Biochemist: An aspartate in a loop of the target lies against aromatic rings of our binder, a nanobody. The target is an SCP2 domain-containing protein from Chloroflexota.

Its sequence is: MTTAEIFDAMVQNVNPSAASGLNKTFQWNITGDDPGVYAIKVENGQAELIKGGVEKPDITLTVSDKDWASIVEGKLDPTTAFMTGKIKISGDMMLAMRLQNLFNRPR

The starting nanobody is: EVQLVESGGGVVQPGGSLRLSCAASGFTIRSYFLYWYRQAAGIERELIASITPRDTANYVDSVKGRFTISRDNSENTMYLQMNSLRAEDTGLYYCAALKDSGGLISLGKQPDYWGQGTLVTVSS

Structure prediction before any mutation:
């Protein structure tokens, strides 16, 4: 899957239960061979993909295209990716820890 | 009662090998991410290897090519084969387990279960 296809799939797999009552914007800076900036705005139980990102996201994750694809495919767990420095985070770290099931692996 | 119990630690000369085991009881490891951590004296516990429910292994650079993590769901056990051991590999080795919930941003979540540790000493 391309980076763009991955983010299209992610927005379709947002957990409605976890999204309820949330008003937050998550941004990914994807590096590597198929790079891009993608934001997902979660508001009122709905999710919107914003290609190109937003000016002030609540949290930003920076990760290579290959590493993010591996996470989405279940070949690399997010905890290992974070602890080994494959994902860099800025912004609301507590949000990332609290909302563990907001974005789920596509089937 | 949930337990993770490490075994196989000991004293070995540099260049030697050890195989660690992590036996789980009170839960099945099938749907869990499994980890090996190590802690040298005066240093924070560090992740060294992980394995997914789909048997995909990941390693930190300092052990890559020397250590092999594996899991055996039928024996409810995880292993760490340690080859070409070095003095800097000395420390307490912990296994840990985290339930795979399918989440993509479960960043910094602590494992659900930890073992008590097994000591590995690499001395000349």
């Amino acid at each position: 899957m391309t980076t763009a296809e991955i983010f299209d799939a992610m927005v379709q797999n947002v957990n409605p239960s976890a999204a309820s009552g949330l008003n937050k914007t998550f941004q990914w800076n994807i590096t590597g061979d198929d790079p891009g900036v993608y934001a997902i705005k979660v508001e009122n139980g709905q999710a919107e993909l914003i290609k190109g990102g937003v000016e002030k996201p609540d949290i930003t994750l920076t990760v290579s295209d290959k590493d993010w694809a591996s996470i989405v495919e279940g070949k690399l767990d997010p905890t290992t990716a974070f602890m080994t420095g494959k994902i860099k985070i800025s912004g609301d770290m507590m949000l990332a820890m609290r909302l563990q099931n907001l974005f789920n692996r596509p089937r | 009662e949930v337990q993770l119990v490490e075994s196989g630690g000991g004293v070995v000369q540099p260049g030697g090998s050890l195989r660690l085991s992590c036996a789980a009881s009170g839960f099945t490891i099938r749907s869990y991410f499994l980890y090996w951590y190590r802690q040298a004296a005066g240093i924070e516990r560090e992740l060294i290897a992980s394995i997914t429910p789909r048997d995909t292994a990941n390693y930190v650079d300092s052990v890559k090519g020397r250590f092999t993590i594996s899991r055996d769901n039928s024996e409810n056990t995880m292993y760490l084969q340690m080859n070409s051991l070095r003095a800097e590999d000395t420390g307490l080795y912990y296994c840990a387990a985290l339930k795979d919930s399918g989440g993509l941003i479960s960043l910094g979540k602590q494992p659900d279960y930890w073992g008590q540790g097994t000591l590995v000493t690499v001395s000349s």

Structural biologist: Every structure here, and every gain, loss or tie in binding, is computed rather than measured. Numbering runs sequentially along each chain, without an antibody scheme.

Biochemist: Binder Lys109, in CDR3, rests against target Gln100 and hydrogen-bonds to it. Is K109T deleterious to binding?

Structural biologist: No, it is predicted to be neutral, so Lys109 stays. Threonine gives up the packing but still hydrogen-bonds to Gln100, which suggests that lysine's length and charge add little here.

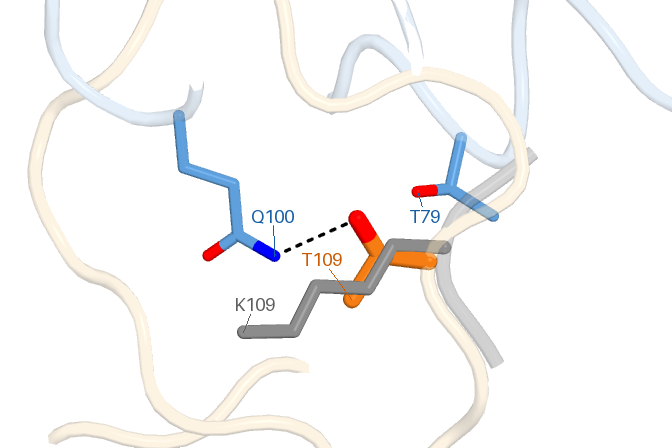
K109T, with the old side chain in gray, the new one in orange, and target Thr79 and Gln100 in blue. Throughout, dashed lines are the polar contacts of just the one model drawn; the text counts only contacts that most of the models share.

Biochemist: In CDR2, binder Thr56 lies against target Lys75. Give me a call on T56D: keep, cut, or indifferent?

Structural biologist: Keep; predicted binding improves, making this the best design so far. Aspartate touches the same lysine. No salt bridge appears, but a negative charge near that positive side chain is a plausible benefit.

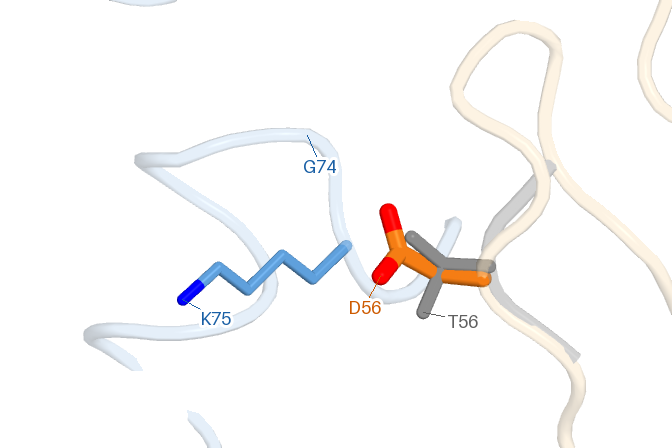
T56D beside target Gly74 and Lys75.

Biochemist: Nearby, binder Asn58 hydrogen-bonds to the backbone of target Lys75 and contacts Leu76. How does binding shift, if at all, with N58L?

Structural biologist: It shifts downward in the prediction, so Asn58 stays. Leucine instead meets target Thr80, Thr84 and Lys86, and binder Thr52 loses touch with target Lys75. A hydrocarbon side chain cannot replace the amide's hydrogen bond, and the new packing apparently does not compensate.

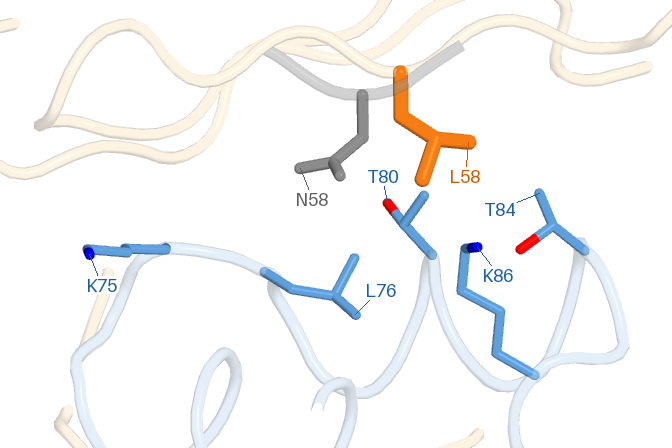
N58L with target Lys75, Leu76, Thr80, Thr84 and Lys86.

Biochemist: Binder Ile105, in CDR3, sits among target Trp28, Leu61 and Phe103. If the best design so far acquires I105L, which way would binding move?

Structural biologist: Probably nowhere; computed binding stays flat, and Ile105 remains. Leucine keeps target Leu61 and Phe103 while trading Trp28 for Phe26. This hydrophobic patch seems to accept either branching pattern.

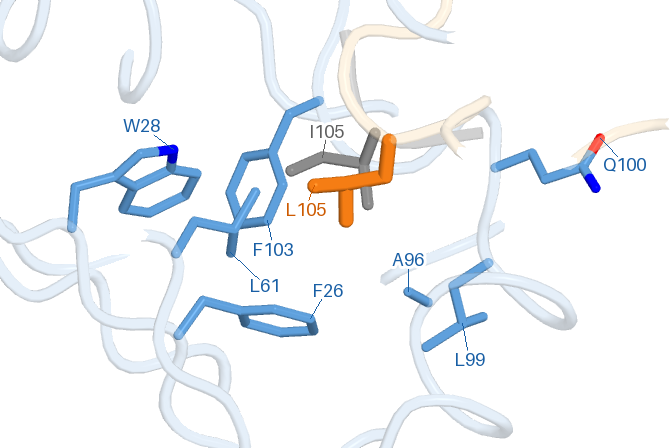
I105L among target Phe26, Trp28, Leu61 and Phe103.

Biochemist: In CDR1, binder Phe33 leans on that loop aspartate, target Asp77. Is F33Y deleterious?

Structural biologist: Yes, it is predicted to be deleterious. Tyrosine still touches Asp77 and even adds a hydrogen bond to target Arg105, so the contacts don't explain the loss. An extra hydrogen bond need not be a net gain, since polar groups must give up water to form it.

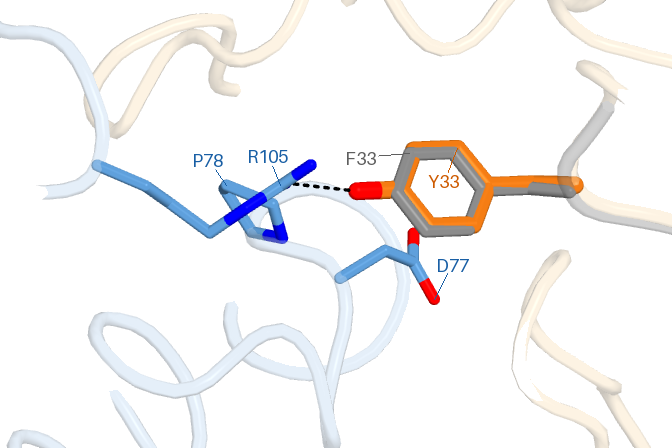
F33Y near target Asp77, Pro78 and Arg105.

Biochemist: Then the binder still has Phe33 against target Asp77. Your call on F33M: keep, cut, or indifferent?

Structural biologist: Cut; modelled binding worsens, although methionine also reaches Asp77. With both tyrosine and a flexible chain falling short, my inference is that this spot suits a rigid ring without a hydroxyl.

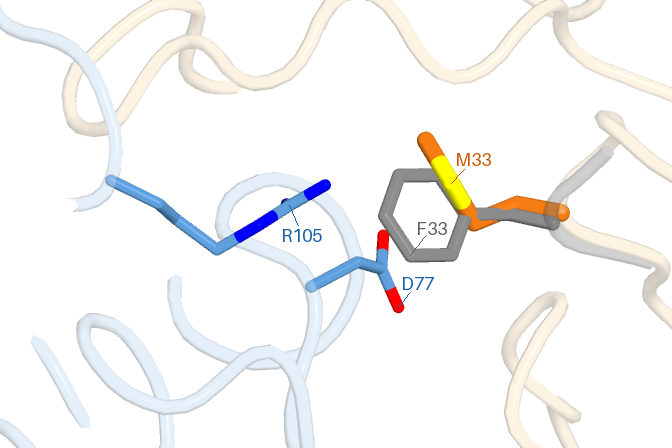
F33M with target Asp77 and Arg105.

Biochemist: Binder Tyr35, also in CDR1, presses against target Asp77 and hydrogen-bonds to it. Can you tell me how binding shifts with Y35A?

Structural biologist: It shifts sharply downward in the prediction, and Tyr35 stays. Alanine makes no lasting contact with the target. The likely cost is losing both the ring's packing and a hydroxyl well suited to a carboxylate, though this variant cannot separate them.

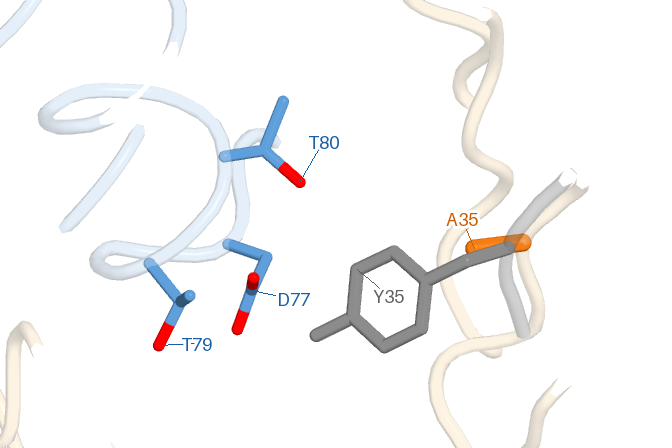
Y35A alongside target Asp77, Thr79 and Thr80.

Biochemist: Back in CDR3, binder Leu107 nestles against target Pro78, Phe82, Ile87 and Ile89. Suppose we add L107F: where would binding go?

Structural biologist: Upward, by the prediction, so Phe107 joins Asp56 in the best design so far. The ring keeps those neighbours and also reaches Leu61 on a target strand. It probably fills a hydrophobic pocket more completely than leucine does.

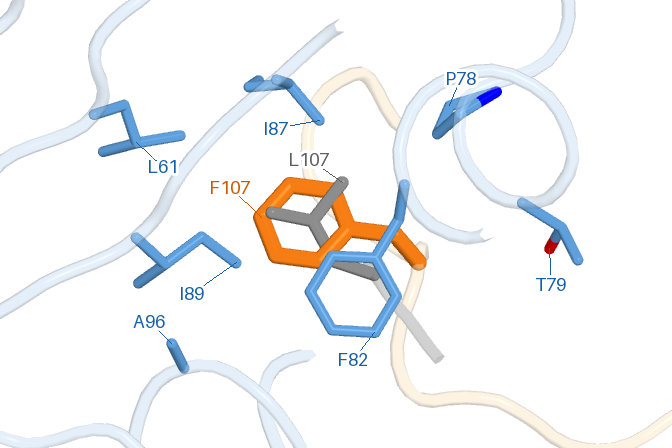
L107F among target Leu61, Pro78, Phe82, Ile87 and Ile89.

Biochemist: Next door, binder Gly108 only grazes target Met97. Does G108N harm binding?

Structural biologist: No, the computed effect is neutral, and the swap is not carried forward. Asparagine settles against target Phe82 and Met97. Elsewhere, binder Ser106 gains a backbone hydrogen bond to target Thr79, and binder Lys109 gains packing against target Gln100. There is room for a side chain, but a polar amide may earn little on so nonpolar a surface.

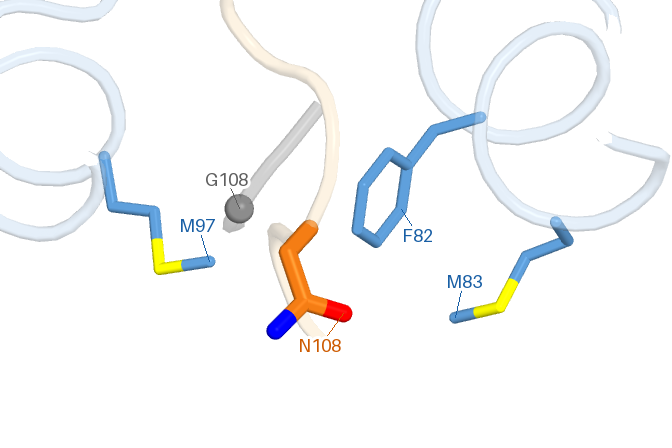
G108N beside target Phe82, Met83 and Met97.

Biochemist: Binder Ser50, in CDR2, touches Thr80 on a target helix and hydrogen-bonds to it. Keep, cut, or indifferent on S50T?

Structural biologist: Cut; predicted binding is far worse. Threonine still touches Thr80, but that hydrogen bond disappears, while the backbone of binder Ser106 gains one to target Thr79. The added methyl may keep the hydroxyl from pointing at its partner, a risk even with a conservative swap.

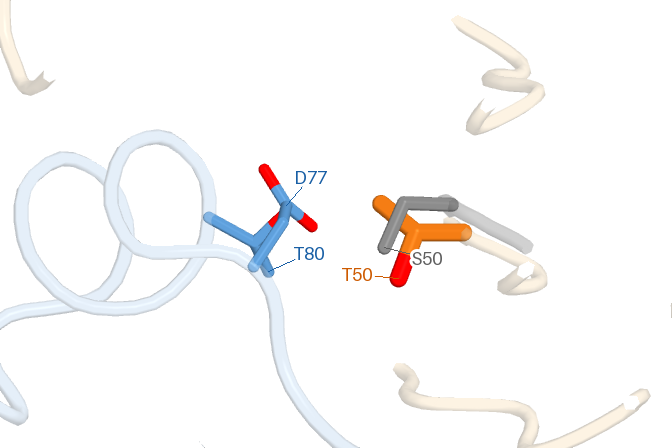
S50T near target Asp77 and Thr80.

Biochemist: In the best design so far, binder Tyr35 hydrogen-bonds to target Asp77 and lies against both Asp77 and Thr79. What shift, if any, comes with Y35N?

Structural biologist: A large downward one is predicted. Asparagine merely brushes target Thr80, although the backbone bond from binder Ser106 to target Thr79 appears again. The amide can donate a hydrogen bond, but it is probably too short to reach Asp77.

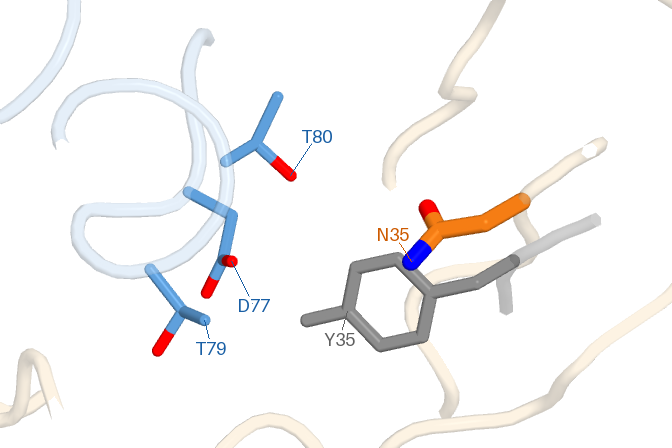
Y35N with target Asp77, Thr79 and Thr80.

Biochemist: And if that same tyrosine, bonded to target Asp77, takes the swap Y35E, which direction would binding move?

Structural biologist: Steeply downward, as modelled, so Tyr35 remains. Glutamate puts a negative charge close to Asp77. Binder Ser50 loses its bond and packing with target Thr80, and binder Asn58 loses its bond to target Lys75. Binder Ile105 does pick up target Leu102, and binder Ser106 bonds to target Thr79 and Leu99. Repulsion may contribute, but alanine and asparagine also fare badly, so the missing tyrosine is the likely common cause.

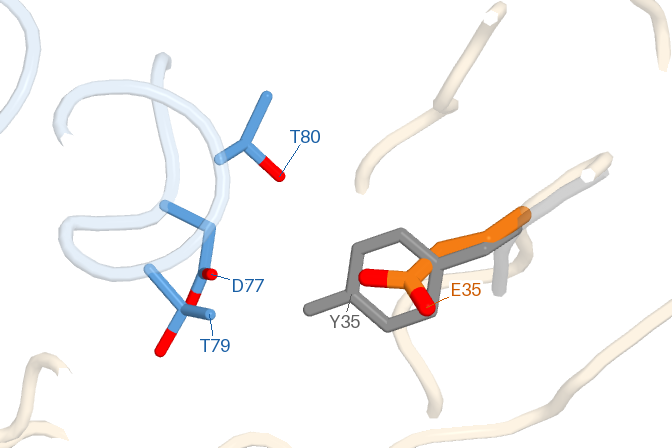
Y35E beside target Asp77, Thr79 and Thr80.

Biochemist: Binder Arg54, in CDR2, hydrogen-bonds to the backbone of target Glu73. Is R54Q deleterious?

Structural biologist: No, it is expected to be neutral, and Arg54 stays. Glutamine loses the bond and only skims target Gly74. That bond seems to be worth little, perhaps because water readily replaces it.

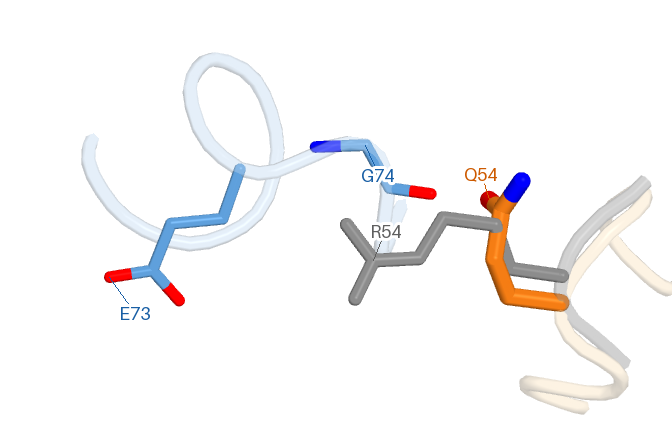
R54Q near target Glu73 and Gly74.

Biochemist: Binder Gly108 still has only its glancing contact with target Met97. What is your call on G108F?

Structural biologist: Keep; computed binding improves, and this becomes the best design so far. The ring lies against target Phe82, Ile89, Met93 and Met97. Its advantage over asparagine plausibly comes from covering this hydrophobic patch with a large nonpolar face.

Other CDR3 contacts change too and may contribute. The backbones of binder Phe107 and Phe108 hydrogen-bond to target Gln100, and that of binder Ser106 to target Thr79. Binder Ile105 trades target Phe26 and Leu99 for Gln100, and binder Ser101 loses its bond to target Asn101.

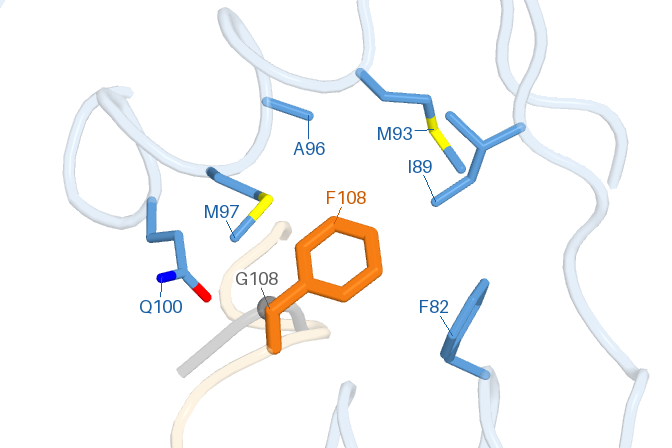
G108F among target Phe82, Ile89, Met93, Met97 and Gln100.

Biochemist: Binder Ser106 uses its backbone for that bond to target Thr79. How does binding shift, if at all, with S106Y?

Structural biologist: The predicted shift is downward, so Ser106 stays. Tyrosine keeps the bond and adds packing against target Pro78 and Gln100, but binder Phe107, Phe108 and Lys109 all lose their backbone bonds to Gln100. The bulky ring probably disturbs the way that glutamine meets the loop.

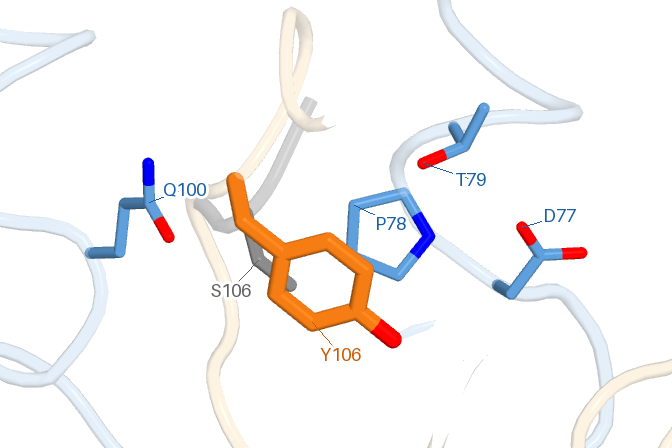
S106Y with target Asp77, Pro78, Thr79 and Gln100.

Biochemist: Binder Asn58 still bonds to the backbone of target Lys75 and touches Leu76. If the best design so far acquires N58F, where would binding move?

Structural biologist: Downward, the prediction says, and Asn58 is retained. Phenylalanine contacts target Lys75, Leu76 and Thr80 but, like leucine, cannot make the hydrogen bond. Both variants suggest that this bond matters more than added nonpolar surface.

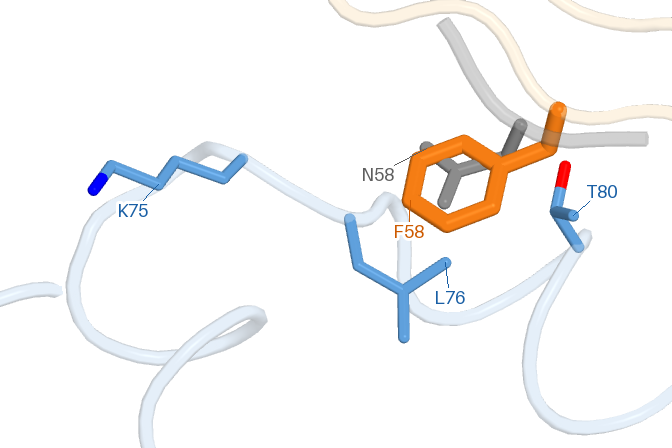
N58F beside target Lys75, Leu76 and Thr80.

Biochemist: Which design comes out best overall?

Structural biologist: The one carrying T56D+L107F+G108F. Its predicted binding is far better than the starting nanobody's, and its interface is modelled with confidence.

Its sequence is: EVQLVESGGGVVQPGGSLRLSCAASGFTIRSYFLYWYRQAAGIERELIASITPRDDANYVDSVKGRFTISRDNSENTMYLQMNSLRAEDTGLYYCAALKDSGGLISFFKQPDYWGQGTLVTVSS

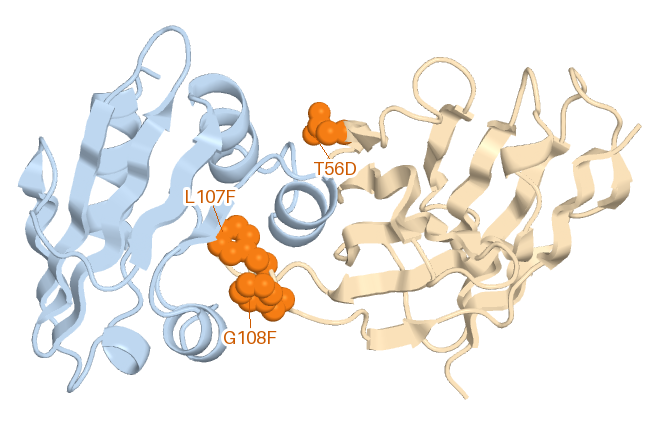
The whole final complex, with the target pale blue, the binder pale orange, and the side chains of T56D+L107F+G108F as orange spheres.

Biochemist: So what does this target want from a binder?

Structural biologist: The predictions favor large hydrophobic side chains in CDR3, with Phe107 and Phe108 covering the surface around target Phe82 and Ile89, and either isoleucine or leucine at binder position 105. Binder Leu104 sits against target Trp68 and its neighbours, and binder Asp100 forms a salt bridge with target Arg105, though no variant tests either.

Along the target stretch from Lys75 to Thr80, they favor well-placed hydrogen bonds: binder Tyr35 to target Asp77, binder Ser50 to target Thr80, and binder Asn58 to the backbone of target Lys75. They also prefer phenylalanine at binder position 33 and aspartate at 56, while 54 and 109 each tolerate the uncharged polar residue tried.

The largest predicted penalties come from replacing binder Tyr35 or adding a methyl to Ser50. The predictions also argue against tyrosine or methionine at binder position 33, nonpolar side chains at 58, and a bulky ring at 106.